# Mutating a nanobody against an LpdD-like protein

The target is an LpdD-like chaperone-like domain-containing protein from Bacillales.

Target sequence: MIHLEKESGRIRLVLDAYFMGEDIVLLISGGDQPHLGTITAGARLEPIQTVQLQNHKEFYITEEIAVRLRKEFAGNFAICCGTHLDHATKDEIRVLTDMAIQMGKELIEELKQVRL

Starting nanobody, numbered sequentially: QVQLQESGGGLVQAGGSLRLSCTTSGFTSDDIYLSWFRQAPGEEREFVGAIYVGIDYPYYADSVKGRFTISRDNAKNTFYLQMNSLKTEDTAVYYCAAKNPGGGGFYDAQYYAYWGQGTQVTVSS

Predicted complex (target, then binder):
Amino acid sequence: MIHLEKESGRIRLVLDAYFMGEDIVLLISGGDQPHLGTITAGARLEPIQTVQLQNHKEFYITEEIAVRLRKEFAGNFAICCGTHLDHATKDEIRVLTDMAIQMGKELIEELKQVRL
Amino acid sequence: QVQLQESGGGLVQAGGSLRLSCTTSGFTSDDIYLSWFRQAPGEEREFVGAIYVGIDYPYYADSVKGRFTISRDNAKNTFYLQMNSLKTEDTAVYYCAAKNPGGGGFYDAQYYAYWGQGTQVTVSS
């Protein structure tokens, strides 16, 4: 398991990555209430697919991470994301999005190091 | 009826700049991706960049990151591609396109339901 945390202001995000053999499942949660809003799945150099649960909109996080992961990770992947900030401003949503994407980049670097 | 129309293409010298516009109509929601793709002769359409309108969050292909910028003018129903530090490799027909979120990814042309007619950009050495 790989565990990453980031904070900025009132925004706290956690990324946990679990291995299923050579494949990986990412759980990204944060803000005021954890939940599951969006799932993006894919494989190396294959098209990704995104499911929105109850019209949640974390696809702008999960898909950006998936675009990178499909290019740089050999296994299959699922990225589950649920973030929520009460009374979030547009700027706060952008900061949260940048944080989550940066955590995805850090995960990819850690995966390169775990290869042996 | 959703419609997209590009403008602003032309001939420019390498190192120069150009701004493309895409006028949009018929959208009833900000829950949409607006994107630029390009196609050089004999090549497949290539993702250039996208913006998720709901929070105005942009994405860029690695080949253009740092040189190209996507922005929007909501009052004019227009989004733009500002292209700086142009290279001869940027020569292509540029298309604006739109898709609803979910399903296939924002970088993948096959999942875009709405397309403009294209505008030619030619970068000379």
């Amino acid at each position: 398991m790989i565990h990453l945390e980031k904070e900025s202001g009132r925004i706290r995000l956690v990324l946990d990555a679990y291995f299923m053999g050579e494949d990986i499942v990412l759980l990204i949660s944060g803000g005021d209430q954890p939940h599951l809003g969006t799932i993006t799945a894919g494989a190396r150099l294959e098209p990704i697919q995104t499911v929105q649960l109850q019209n949640h909109k974390e696809f702008y996080i999960t898909e950006e991470i998936a675009v990178r992961l499909r290019k740089e990770f050999a296994g299959n992947f699922a990225i589950c994301c649920g973030t929520h900030l009460d009374h979030a401003t547009k700027d706060e949503i952008r900061v949260l999005t940048d944080m989550a994407i940066q955590m995805g980049k850090e995960l990819i670097e850690e995966l390169k190091q775990v290869r042996l | 009826q959703v419609q997209l129309q590009e403008s602003g293409g032309g001939l420019v010298q390498a190192g120069g700049s150009l701004r493309l516009s895409c006028t949009t109509s018929g959208f009833t929601s900000d829950d949409i991706y607006l994107s630029w793709f390009r196609q050089a002769p004999g090549e497949e359409r290539e993702f250039v960049g996208a913006i998720y309108v709901g929070i105005d969050y942009p994405y860029y292909a690695d080949s253009v990151k740092g040189r190209f910028t996507i922005s929007r003018d909501n009052a004019k129903n227009t989004f733009y591609l500002q292209m700086n530090s142009l290279k001869t490799e940027d020569t292509a027909v540029y298309y604006c396109a739109a898709k609803n979120p979910g399903g296939g990814g924002f970088y993948d042309a096959q999942y875009y339901a709405y397309w403009g007619q294209g505008t030619q950009v030619t970068v000379s050495s």

All structures and binding outcomes here are computational predictions, and none has been measured.

## Lysine, histidine and asparagine in place of Ile55, Tyr57 and Tyr59

A note on these CDR2 mutations: predicted binding goes down sharply. Originally, binder Ile55 rests against target Tyr60 and Ile93, while the two binder tyrosines add packing and hydrogen bonds. The candidate cannot be placed reliably, so no single mutation can be blamed.

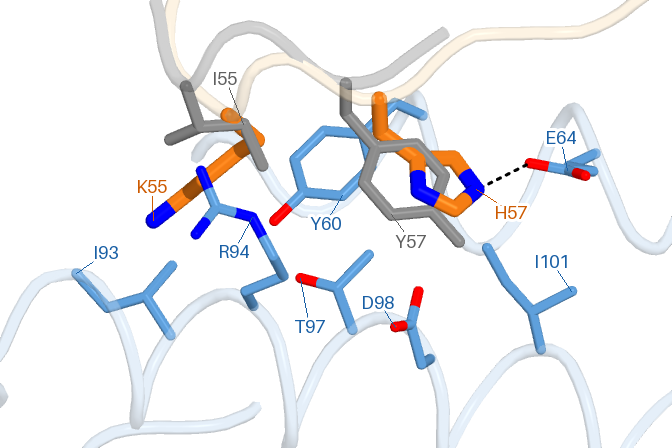
Histidine and lysine in place of Tyr57 and Ile55 near target Tyr60 and Asp98, with old side chains gray, new ones orange and target residues blue. The close-ups each come from a single predicted structure, whose polar contacts are dashed; a bond that most other predictions lack is treated as absent in the text.

## Leucine in place of Tyr59

In the Leu59 variant, the binder's predicted hold is essentially unchanged. Leucine still touches target Glu64 but gives up tyrosine's packing and hydrogen bond with target Tyr60, suggesting that these are dispensable. The parent sequence keeps tyrosine.

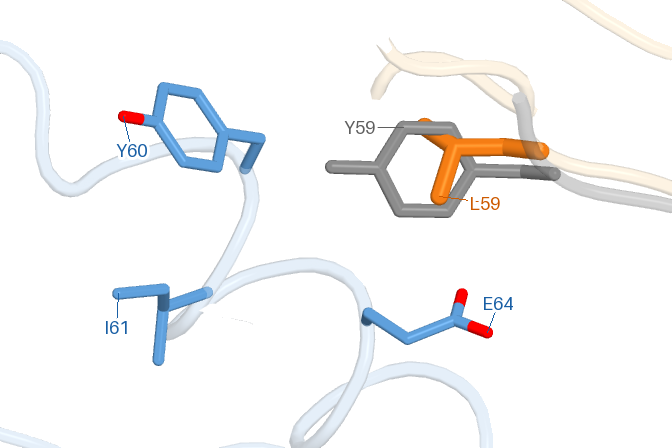
Leucine in place of Tyr59, beside target Tyr60, Ile61 and Glu64.

## Lysine in place of Tyr33

Given lysine at this CDR1 position, predicted binding drops steeply. The original ring lies against target Phe59, an aromatic partner that a flexible, charged side chain probably suits poorly. No dependable model of the new complex emerges to confirm this.

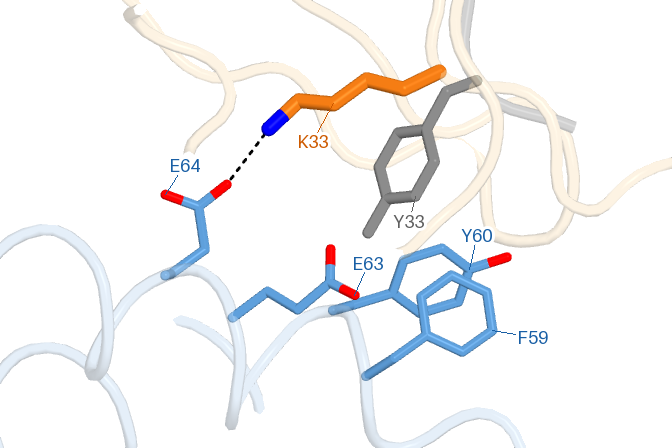
Lysine in place of Tyr33, with target Phe59, Tyr60 and Glu63.

## Threonine in place of Ile55

Judged against the parent sequence, threonine here diminishes predicted binding. It still meets target Tyr60 and Ile93, but the backbone hydrogen bond to target Arg94 disappears, and binder Tyr59 stops packing against Tyr60. This hydrophobic patch seems to prefer the larger, nonpolar isoleucine.

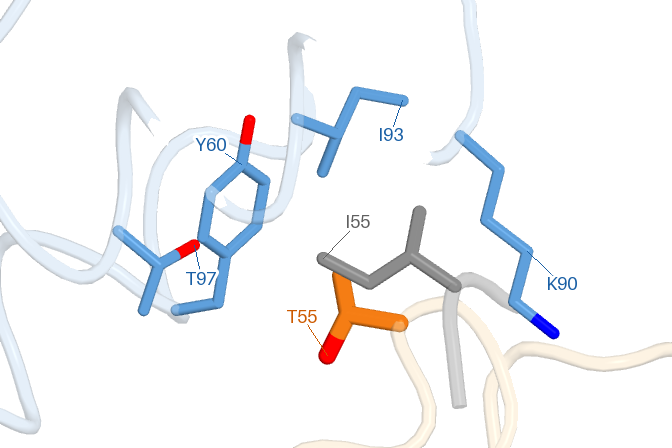
Threonine in place of Ile55, near target Tyr60 and Ile93.

## Glutamates in place of Asp31 and Gly54, isoleucine in place of Gly103

A note on this trio: predicted binding stays put. Binder Glu31 preserves a salt bridge to target Lys57, and Glu54 adds another. In CDR3, Ile103 trades a backbone hydrogen bond with target Thr50 for contact with target Pro47, as neighboring contacts shuffle. Gains and losses may cancel, and the mutations are not kept.

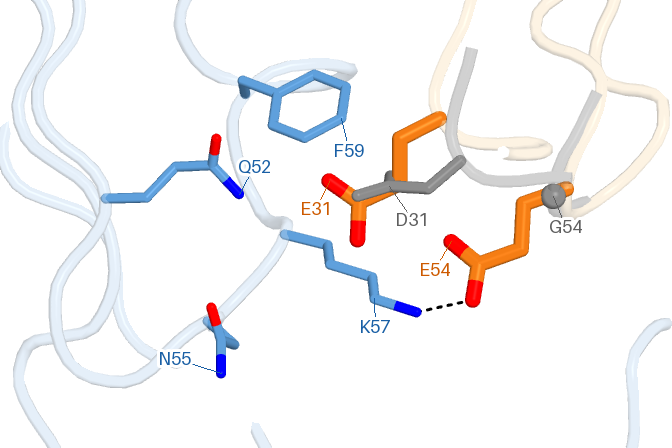
Glutamates in place of Asp31 and Gly54, near target Lys57 and Phe59.

## Lysine in place of Tyr57

In this variant, the binder's modelled grip is weaker. Tyrosine lies across target Thr97, Asp98 and Ile101, hydrogen bonding to Asp98. Lysine offers only a salt bridge to Asp98, and binder Asp56 loses its bridge to target Lys90. Charge pairing apparently cannot replace the ring's broad contact.

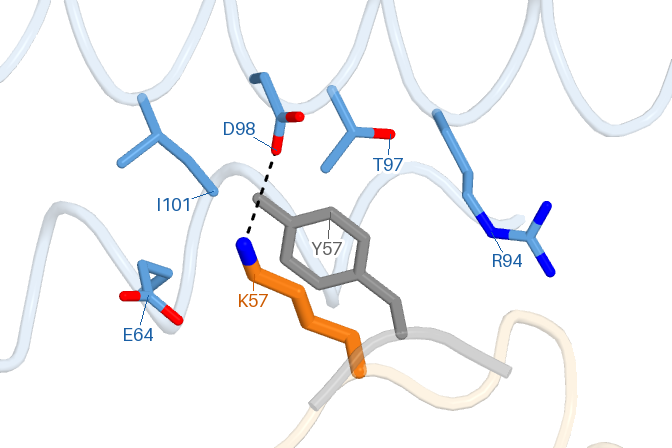
Lysine in place of Tyr57, with target Thr97, Asp98 and Ile101.

## Arginine in place of Lys99, serines in place of Gly102 and Gly103

Given these CDR3 mutations, computed binding falls a long way. In the parent sequence, Lys99 has no stable target contact, Gly102 grazes the surface, and Gly103 bonds to the backbone of target Thr50. Losing glycines could disturb the loop's shape, but the candidate's placement is too uncertain to tell.

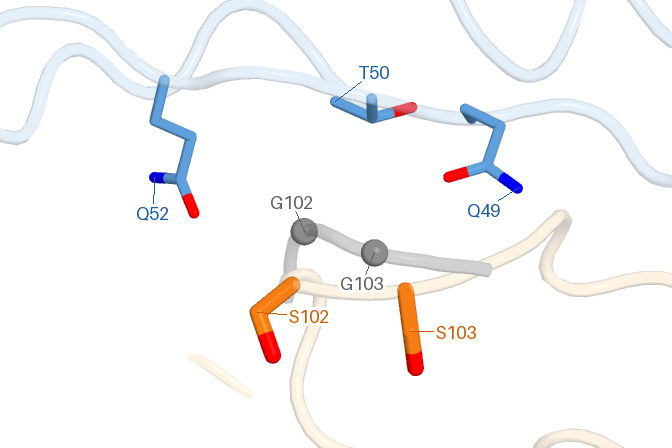
Serines in place of Gly102 and Gly103, near target Gln49, Thr50 and Gln52.

## Proline in place of Gly102

Compared with the parent sequence, proline here improves predicted binding. Where glycine only brushed the target, the ring nestles against target Thr50, Gln52 and Phe59. The backbone of binder Gly103 switches its hydrogen bond from target Thr50 to Glu63.

Proline plausibly fills spare room and stiffens CDR3, outweighing hydrogen bonds lost to target Ile48 and Gln49. This candidate becomes the parent sequence.

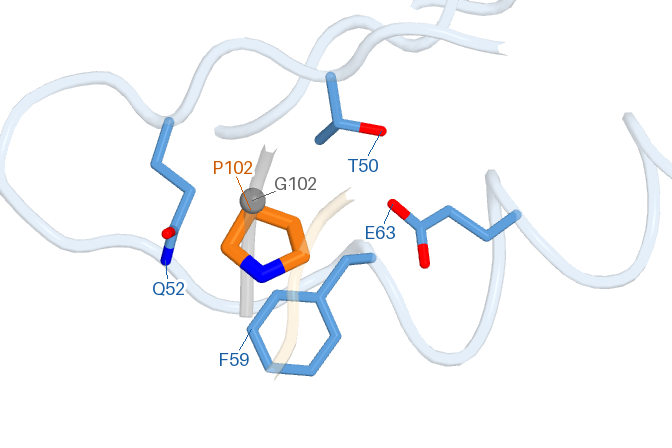
Proline in place of Gly102, with target Thr50, Gln52, Phe59 and Glu63.

## Proline, serine and aspartate in place of Gly54, Pro102 and Tyr107

A note on this combination: predicted binding goes down. Binder Asp107 exchanges tyrosine's contacts with target Glu64 for salt bridges to target Arg70 and Lys71. Ser102, however, loses proline's packing, while Pro54, like glycine, only skims target Lys90. The loss at 102 may outweigh the new bridges, though this candidate cannot separate the effects.

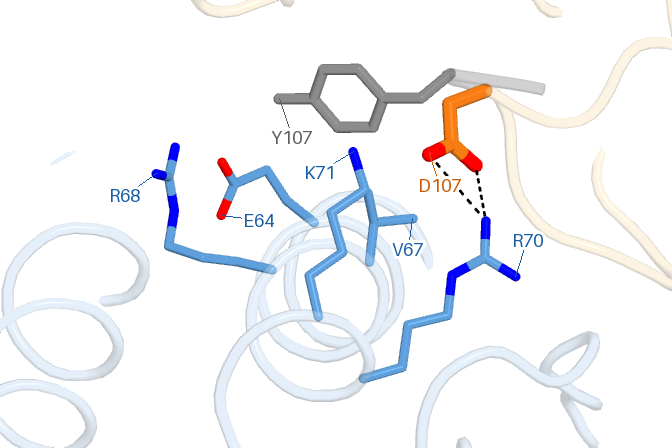
Aspartate in place of Tyr107, near target Val67, Arg70 and Lys71.

## Serine, tyrosine and glycine in place of Asp30, Ile32 and Lys99

In this variant, the predicted hold is far weaker, and no trustworthy binding arrangement emerges. None of the replaced residues touches the target steadily, so contacts do not explain the result. They may instead support the binder's own loops.

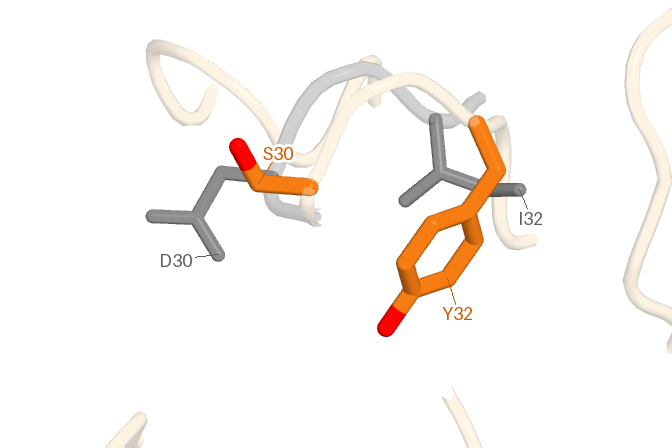
Serine and tyrosine in place of Asp30 and Ile32, with no target residue close enough to draw.

## Asparagine in place of Tyr57

Given asparagine here, expected binding drops sharply. The parent sequence's tyrosine spans target Arg94, Thr97, Asp98 and Ile101, whereas asparagine scarcely reaches the target and loses the hydrogen bond to Asp98. Together with the lysine result, this suggests that the helix wants a large, flat side chain.

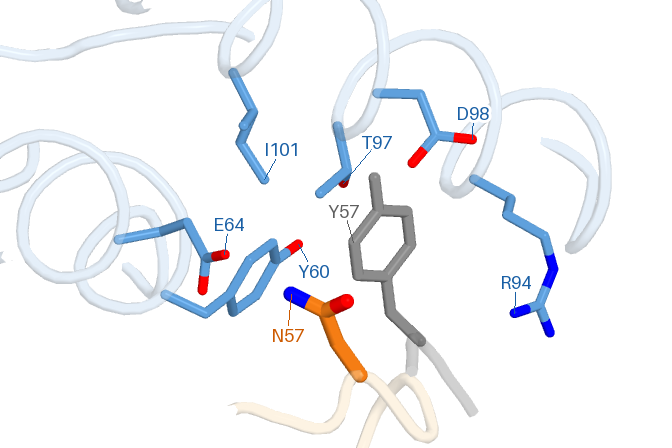
Asparagine in place of Tyr57, with target Arg94, Thr97, Asp98 and Ile101.

## Tyrosine in place of Phe106, aspartates in place of Tyr107 and Ala113

Judged against the parent sequence, these CDR3 mutations improve predicted binding. Binder Tyr106 keeps phenylalanine's contact with target Glu64 and adds Val67. Asp107 still touches Val67 and pairs with target Arg70 and Lys71, this time with binder Pro102 intact. Position 113 makes no stable contact before or after.

Elsewhere, binder Gly54 gains a backbone hydrogen bond to target Lys90, and binder Tyr33 leaves target Phe59. Charge complementarity is a plausible contributor, but credit belongs to the set, and all three mutations join the parent sequence.

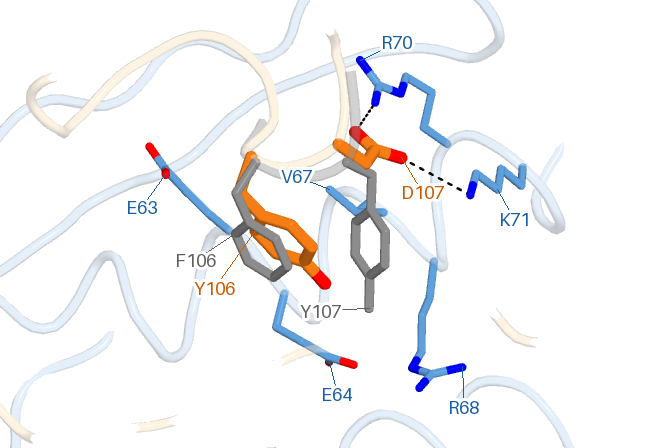
Aspartate and tyrosine in place of Tyr107 and Phe106, near target Glu64, Val67, Arg70 and Lys71.

## Tryptophan in place of Asp107

A note on tryptophan here: modelled binding goes down steeply. The ring touches target Ile48 and Val67 but forfeits the salt bridges to Arg70 and Lys71, and binder Gly104 loses its backbone bond to Ile48. Despite some contacts gained elsewhere, bulk seems a poor substitute for negative charge beside this basic patch.

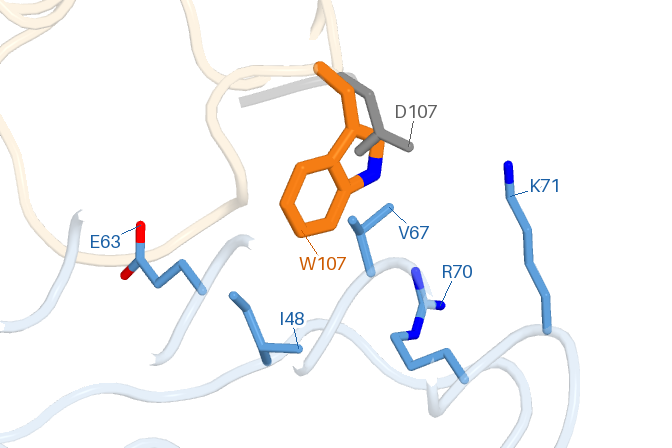
Tryptophan in place of Asp107, with target Ile48, Val67, Arg70 and Lys71.

## Isoleucine, tyrosine and lysine in place of Gly54, Ile55 and Tyr57

In this CDR2 variant, the predicted hold is much weaker. Binder Ile54 loses the backbone bond to target Lys90. Tyr55 reaches target Thr97 and Asp98 but abandons Ile93 and Arg94, and binder Lys57 again makes only a salt bridge to Asp98. A ring at 55 apparently cannot offset the combined losses.

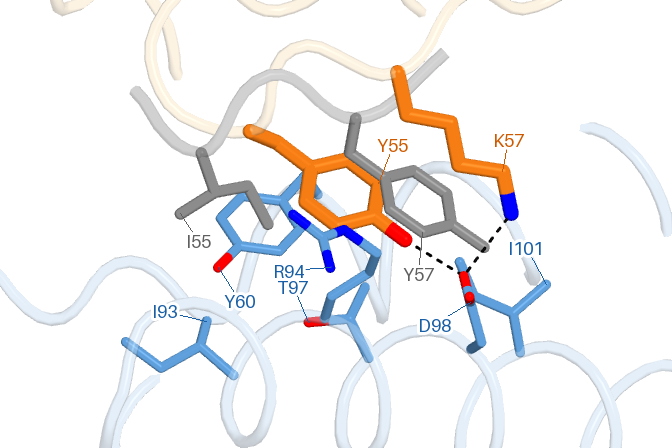
Tyrosine and lysine in place of Ile55 and Tyr57, near target Tyr60, Thr97 and Asp98.

## Proline, valine and serine in place of Gly54, Pro101 and Pro102

Given these mutations, predicted binding falls heavily. Both original prolines press against target Phe59, and binder Gly54 bonds to target Lys90. Lost packing and altered loop shapes are possible causes, but the new complex is too uncertain to interpret.

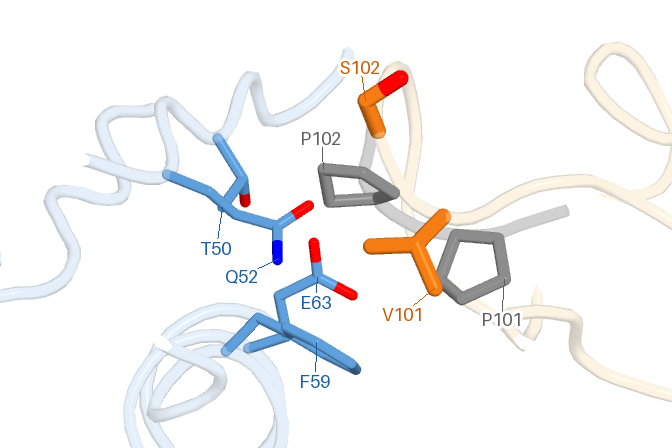
Serine and valine in place of Pro102 and Pro101, with target Thr50, Gln52 and Phe59.

## The resulting design

The best design carries proline in place of Gly102, tyrosine in place of Phe106, and aspartates in place of Tyr107 and Ala113. It is predicted to bind far better than the starting nanobody, with moderate confidence in the modelled interface.

Final sequence: QVQLQESGGGLVQAGGSLRLSCTTSGFTSDDIYLSWFRQAPGEEREFVGAIYVGIDYPYYADSVKGRFTISRDNAKNTFYLQMNSLKTEDTAVYYCAAKNPPGGGYDDAQYYDYWGQGTQVTVSS

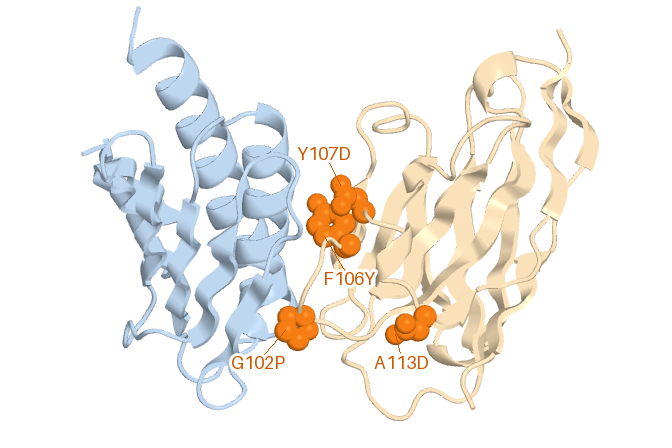
The final complex, with the target pale blue, the binder pale orange and the mutated side chains as orange spheres.

## What this target wants

In CDR2, the predictions favor nonpolar isoleucine at 55, against target Tyr60 and Ile93, and tyrosine at 57, lying along the target helix around Asp98. In CDR3, they favor proline at 102, joining binder Pro101 against target Phe59, and an acidic residue at 107, facing target Arg70 and Lys71. Aspartate there clearly beats tryptophan, though its advantage over tyrosine appears only alongside binder Tyr106 and Asp113.

Binder position 59 tolerates leucine. The predictions argue against lysine at 33, threonine at 55, and lysine or asparagine at 57. They also suggest caution when changing several loop residues together, even ones that do not touch the target. Overall, they favor adding complementary charge while preserving close packing.